Student: The target is a predicted phage head-tail adaptor of the SPP1 family, from Bacillales. Its sequence is: MKTFDHQVQLIGLIEDTDESGFPTEEEQAKEPIFANQISVRSSEFWQAKQSGVKLDLVFEVHSFEYFGEEKLLFEGKEYKIERTYNKGDLTEMYCSRRDVDHGA

The starting design is a 78-residue minibinder: SNEMIKQYSELIKDFEKVETLEDLQEAIEKMDKVPFGEFEQYKRVILANAKLAKKPKQVQQIKDAAIEILEWAIRQLQ

In silico complex, binder last:
């Protein structure tokens, strides 16, 4: 049985306008949602690594909770959502750690 | 329960009519008044994202997600 006992905050991109009417764009962490953490499969890990990406975590959420965000926070750390896989009711988010890329 | 399924089904019809941001806000106000019980956290996700919606694409995304939540919730109760 799946347990959604982890919390993640999807990072939304908020478009607005400053006091002078100029467009602004800011990232904002949304309210926490529950997620199921699942293992990165070997094939997924190696395929991503061939493209220069190290997958660290996979989170599963209900598909209706995912609105196309490109980043999330988990345990105070920011992760990039490299891709998603929609399974119908559930969506898997394949995540890499944002602040560990030293090779540019 | 049959009453929750009936309420969710009525909300689906309300969301199916959504085309504009104003339509979305009216449907959201109706959704807000319906207790979701064990599904309340998913209702709150929709409400929170609706507050951020400004463009037609966002309206469509939230409309689709709301219908999906309601259909999913009905399946859990059957």
């Amino acid at each position: 049985m799946k347990t959604f006992d982890h919390q993640v905050q999807l990072i939304g991109l908020i478009e607005d306008t400053d006091e002078s009417g100029f467009p602004t764009e800011e990232e904002q962490a949304k309210e926490p949602i529950f997620a199921n953490q699942i293992s990165v499969r070997s094939s997924e890990f190696w395929q991503a690594k061939q493209s220069g990406v190290k997958l660290d975590l996979v989170f599963e959420v209900h598909s209706f909770e995912y609105f196309g965000e490109e980043k999330l926070l988990f345990e105070g750390k920011e992760y990039k959502i490299e891709r998603t896989y929609n399974k119908g009711d559930l969506t898997e988010m394949y995540c890499s750690r944002r602040d560990v890329d030293h090779g540019a | 329960s049959n009453e929750m399924i009936k309420q969710y089904s009525e909300l689906i019809k309300d969301f199916e009519k959504v085309e504009t941001l104003e339509d979305l806000q009216e449907a959201i106000e109706k959704m807000d008044k319906v207790p979701f019980g064990e599904f309340e956290q998913y209702k709150r996700v929709i409400l929170a994202n609706a507050k951020l919606a400004k463009k037609p694409k966002q309206v469509q995304q939230i409309k689709d997600a709301a219908i999906e939540i309601l259909e999913w919730a009905i399946r859990q109760l059957q």

How does it sit on the target?

Tutor: The structures here are computed rather than measured, so every binding effect is a prediction too. The binder's third and fourth helices cover a largely aromatic target patch comprising His62, Phe64, Glu65 and Phe67. Around it, binder Asn49 hydrogen-bonds to target Lys30, while binder Lys55 and Arg75 form salt bridges with target Glu15 and Asp89, respectively. This is our first working design.

Student: Binder Arg75 makes that bridge to Asp89 from helix 4. How does Arg75→His compare?

Tutor: It probably underperforms the working design. The mutant has no reliable pose, but histidine is shorter and mostly neutral, so it likely cannot keep the salt bridge.

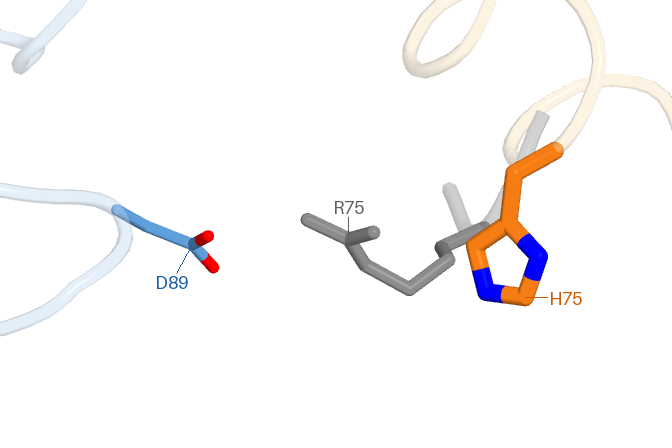
Arg75→His beside target Asp89, with the old side chain gray, the new one orange and the target's residues blue. Dashes in these pictures mark polar contacts in a single prediction; the description keeps to bonds found in a majority of the models.

Student: In helix 3, Gln41 rests against target Phe34. Does Gln41→Arg improve the fit?

Tutor: No, predicted binding worsens. Where the arginine would settle is unclear; its extra length and charge may suit that spot poorly.

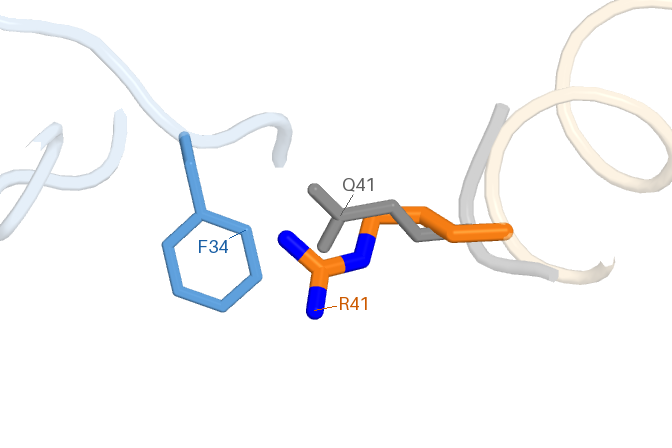
Gln41→Arg with target Phe34.

Student: Ala65, in helix 4, nestles against target Phe64 and Phe67. Does Ala65→Gly cost anything?

Tutor: Yes, it is expected to lose some binding, and its placement becomes uncertain. Glycine removes the methyl group touching both rings and may also loosen the helix.

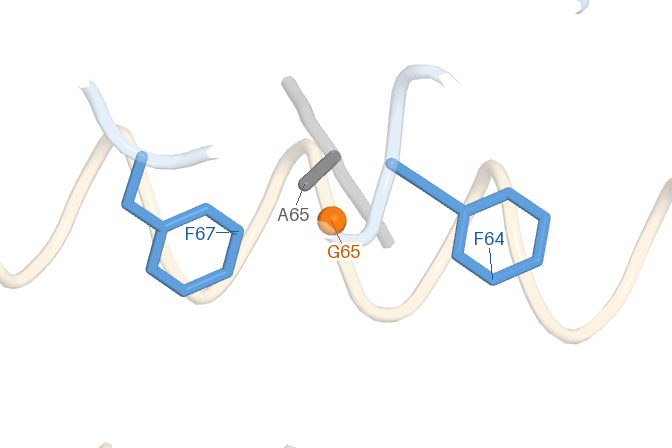
Ala65→Gly with target Phe64 and Phe67.

Student: Asn49, in helix 3, touches target Phe67 besides bonding to Lys30. Does Asn49→Met leave affinity intact?

Tutor: No, predicted affinity drops, and no dependable arrangement emerges. Methionine lacks the amide oxygen, so it presumably gives up the hydrogen bond.

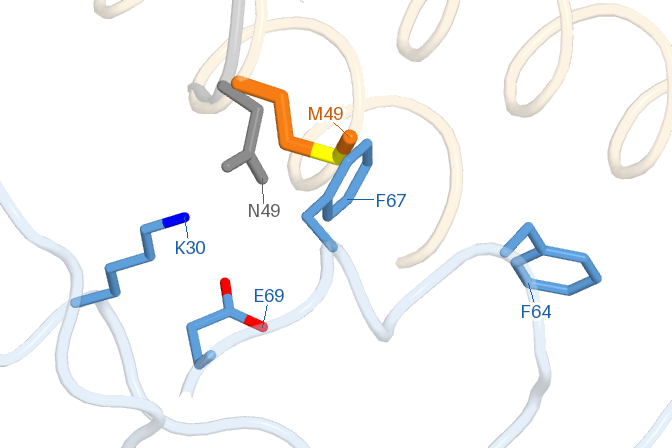
Asn49→Met laid onto the working design's pose, with target Lys30, Phe64, Phe67 and Glu69.

Student: Val45, on the same helix, lies against target Glu65. Would Val45→Lys bind any differently?

Tutor: Yes, more weakly, by prediction. Lysine near glutamate sounds attractive, but no trustworthy pose supports that pairing. Compact, nonpolar packing may matter more here than an opposite charge.

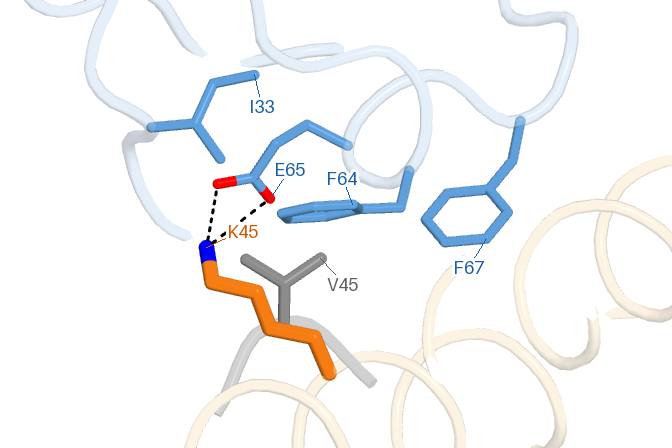
Val45→Lys with target Ile33, Phe64, Glu65 and Phe67.

Student: Glu68, in helix 4, leans on target Phe64. Would Glu68→Ile make binding worse or better?

Tutor: Worse, as modelled, with the new contacts unresolved. Perhaps a branched, wholly nonpolar side chain cannot replace a flexible one with a polar tip.

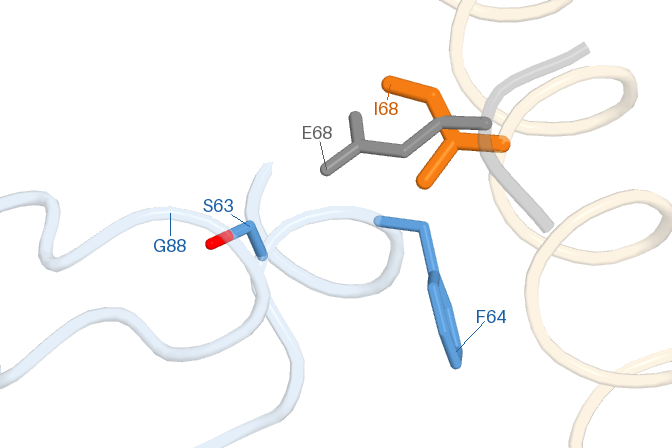
Glu68→Ile with target Ser63, Phe64 and Gly88.

Student: Lys54, in a binder loop, hydrogen-bonds to the backbone of target Glu15. How does Lys54→Arg measure up?

Tutor: It probably matches the working design in computed binding. Arginine only grazes Glu15, which suggests that the hydrogen bond contributes little. Lys54 stays.

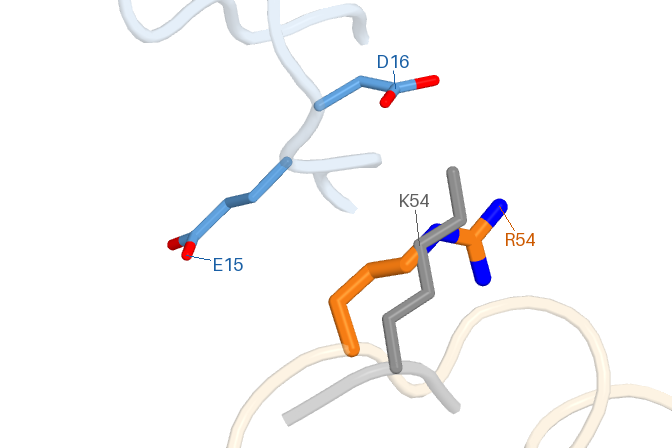
Lys54→Arg with target Glu15 and Asp16.

Student: Back to Asn49 and its target partners, Lys30 and Phe67. Does Asn49→Tyr improve complementarity?

Tutor: No, modelled binding worsens. One could imagine tyrosine stacking on Phe67, but the mutant finds no convincing position. The ring may be too bulky to fit while preserving the bond to Lys30.

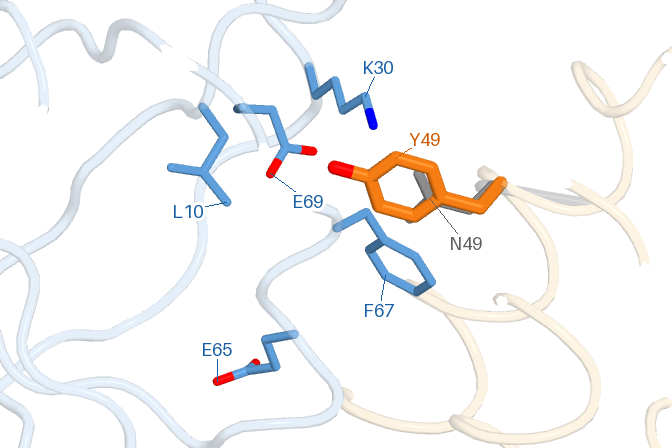
Asn49→Tyr overlaid on the working design's pose, with target residues including Lys30 and Phe67.

Student: Does Asn49→Trp, at that same site by Lys30 and Phe67, carry a cost?

Tutor: Yes, predicted binding falls, again without a settled pose. Tryptophan is larger still and has no oxygen to accept lysine's hydrogen bond, so both size and chemistry plausibly count against it.

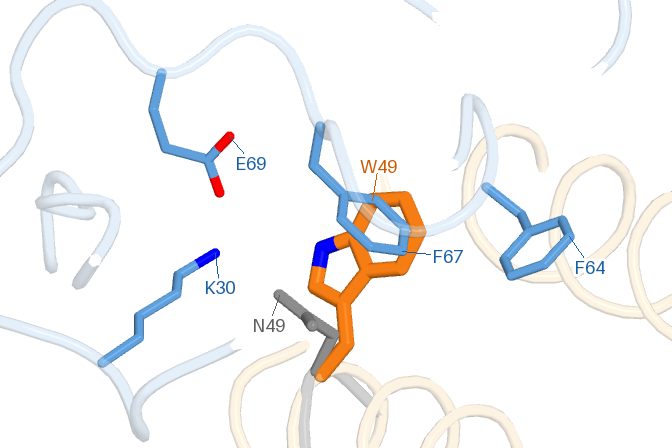
Asn49→Trp laid onto the working design's pose, with target Lys30, Phe64, Phe67 and Glu69.

Student: Tyr42, in helix 3, contacts target His62, Phe64 and Glu65. Is affinity preserved with Tyr42→Arg?

Tutor: No, it is predicted to drop. The new geometry is uncertain, but arginine likely cannot reproduce the broad contact of the aromatic ring.

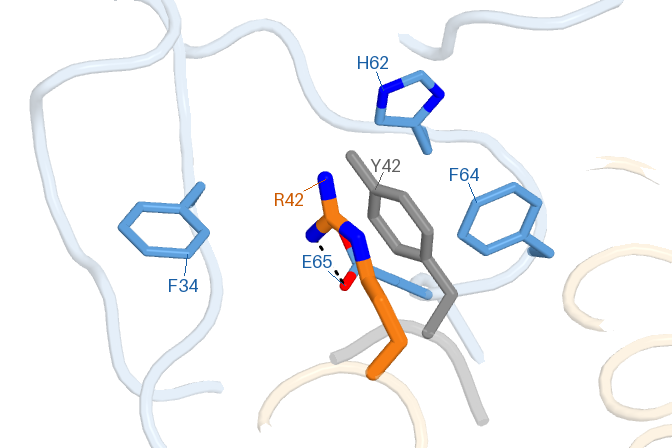
Tyr42→Arg with target Phe34, His62, Phe64 and Glu65.

Student: Ala48, also in helix 3, has no consistent contact with the target. Would Ala48→Gln change binding?

Tutor: Yes, this mutant is expected to bind more strongly. Glutamine reaches target Lys30 and Glu31 and hydrogen-bonds to the Glu31 backbone, apparently spanning a gap that alanine cannot. The substitution joins the working design.

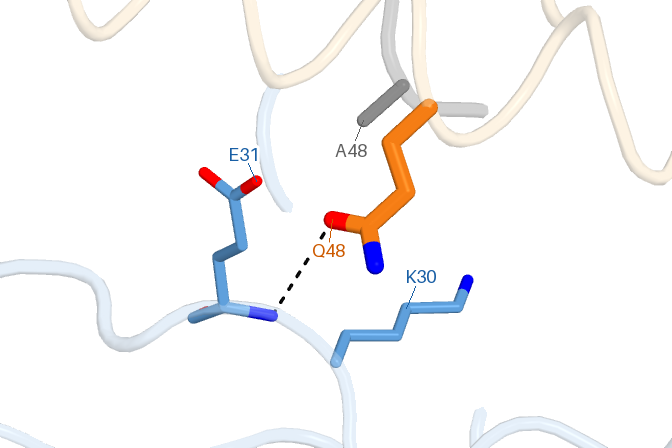
Ala48→Gln with target Lys30 and Glu31.

Student: In this design, Trp72 of helix 4 covers target His62 and Phe64. Would Trp72→Lys be better or worse?

Tutor: Far worse in predicted binding, with no reliable placement. A thin, charged chain is presumably a poor replacement for a wide ring against those aromatic residues.

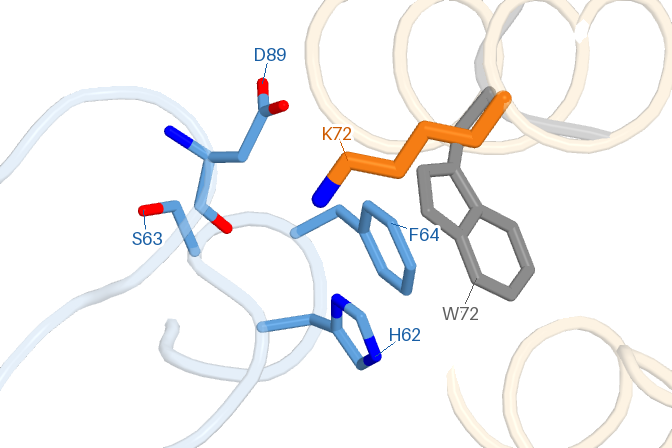
Trp72→Lys overlaid on the working design's pose, with target His62, Ser63, Phe64 and Asp89.

Student: Asn49 still bonds to target Lys30 and touches Phe67. How does Asn49→Gln compare?

Tutor: It is predicted to underperform the working design by a wide margin, and its contacts cannot be assigned. Glutamine keeps the amide but adds a methylene. Together with methionine, tyrosine and tryptophan, this suggests the site needs a polar group at asparagine's short reach.

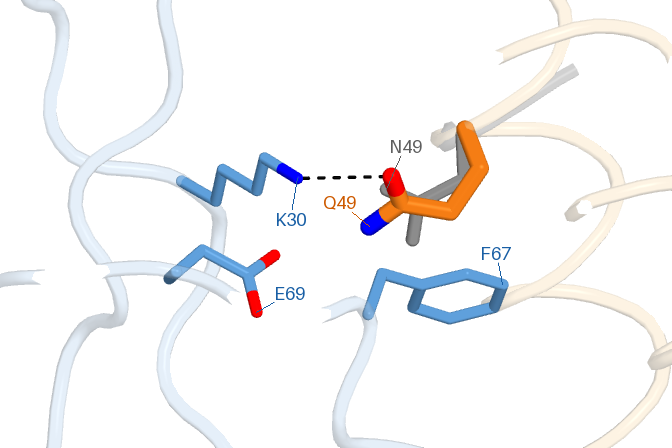
Asn49→Gln with target Lys30, Phe67 and Glu69.

Student: Glu68 still sits against target Phe64. Does Glu68→Gln make a better match?

Tutor: Yes, computed binding improves, and we carry it forward. Glutamine touches the same ring, so the contacts don't explain the gain. Possibly it helps to shed the charge while keeping the shape and polarity that isoleucine lacks.

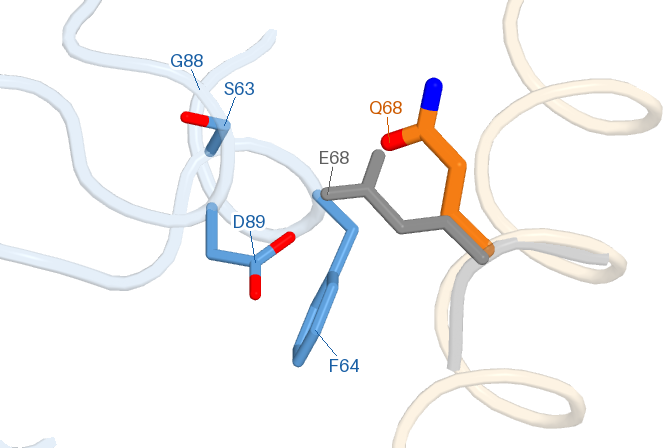
Glu68→Gln with target Ser63, Phe64, Gly88 and Asp89.

Student: Its helix 4 neighbour, Ile69, also meets target Phe64. Does Ile69→Tyr cost us binding?

Tutor: No, it gains predicted binding and enters the working design. Tyrosine still contacts Phe64, perhaps with a better ring-to-ring fit. Elsewhere, binder Gln68 gains a hydrogen bond to the backbone of target Gly88, and binder Trp72 picks up contact with target Asp89. In exchange, binder Arg44 loses a salt bridge to target Glu31, and Gln48 loses its Lys30 contact and backbone hydrogen bond. The benefit may therefore reflect a wider adjustment favoring helix 4.

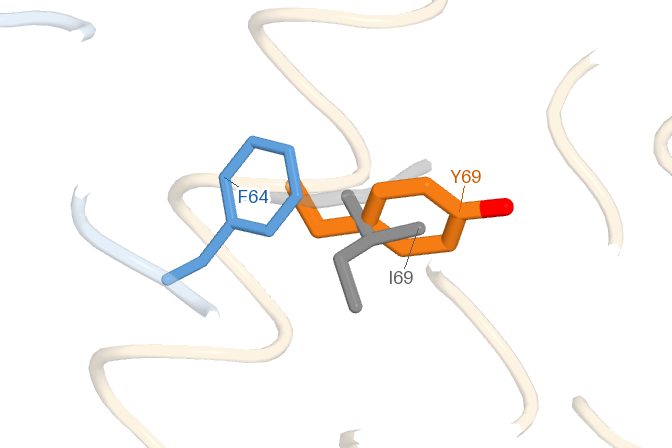
Ile69→Tyr with target Phe64.

Student: Gln61, in helix 4, only brushes target Phe67. Does Gln61→Glu leave affinity intact?

Tutor: Yes, predicted affinity is about the same. Glutamate makes equally scant contact, so the position is probably too peripheral for this charge to matter. Gln61 stays.

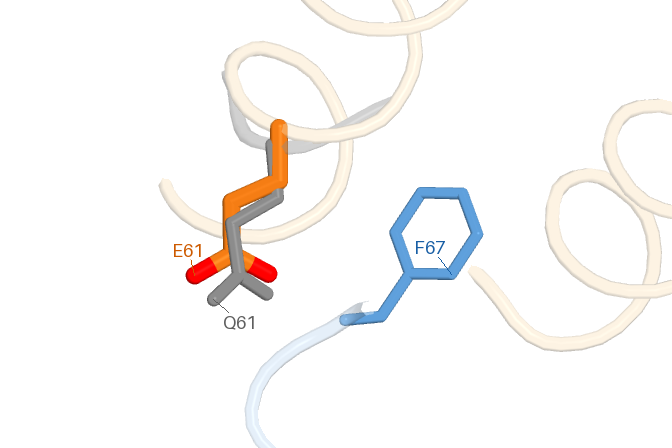
Gln61→Glu with target Phe67.

Student: Which design ranks highest overall?

Tutor: Ala48→Gln + Glu68→Gln + Ile69→Tyr, which is predicted to bind far better than the start and has a confidently modelled interface. Its sequence is: SNEMIKQYSELIKDFEKVETLEDLQEAIEKMDKVPFGEFEQYKRVILQNAKLAKKPKQVQQIKDAAIQYLEWAIRQLQ

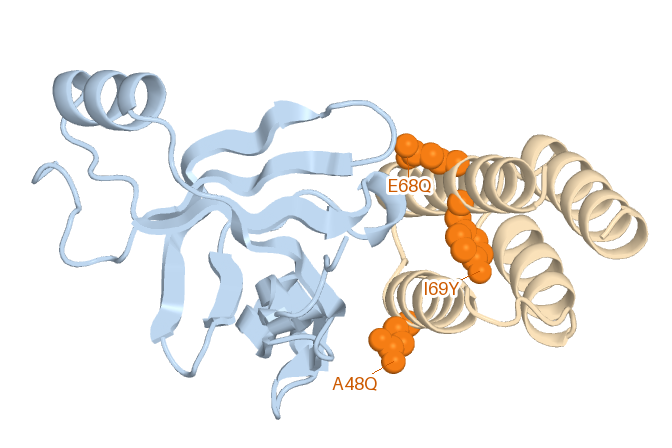
The final complex, with the target pale blue, the binder pale orange and the side chains of Ala48→Gln + Glu68→Gln + Ile69→Tyr as orange spheres.

Student: So what does this target want from a binder?

Tutor: The predictions favor surrounding target Phe64 with aromatic rings, namely binder Tyr42, Tyr69 and Trp72, alongside compact, nonpolar Val45 and Ala65. Around that core they favor neutral amides on the binder: Gln41 against target Phe34, Gln48 reaching Glu31, Gln68 by Phe64 and Gly88, and Asn49 bonding to Lys30. Binder Arg75 supplies a long, positive partner for target Asp89.

Binder positions 54 and 61 tolerate the similar side chains tried there. The predictions argue against a positive charge at 41, 42, 45 or 72, glycine at 65, isoleucine at 68, histidine at 75, and side chains larger than asparagine at 49.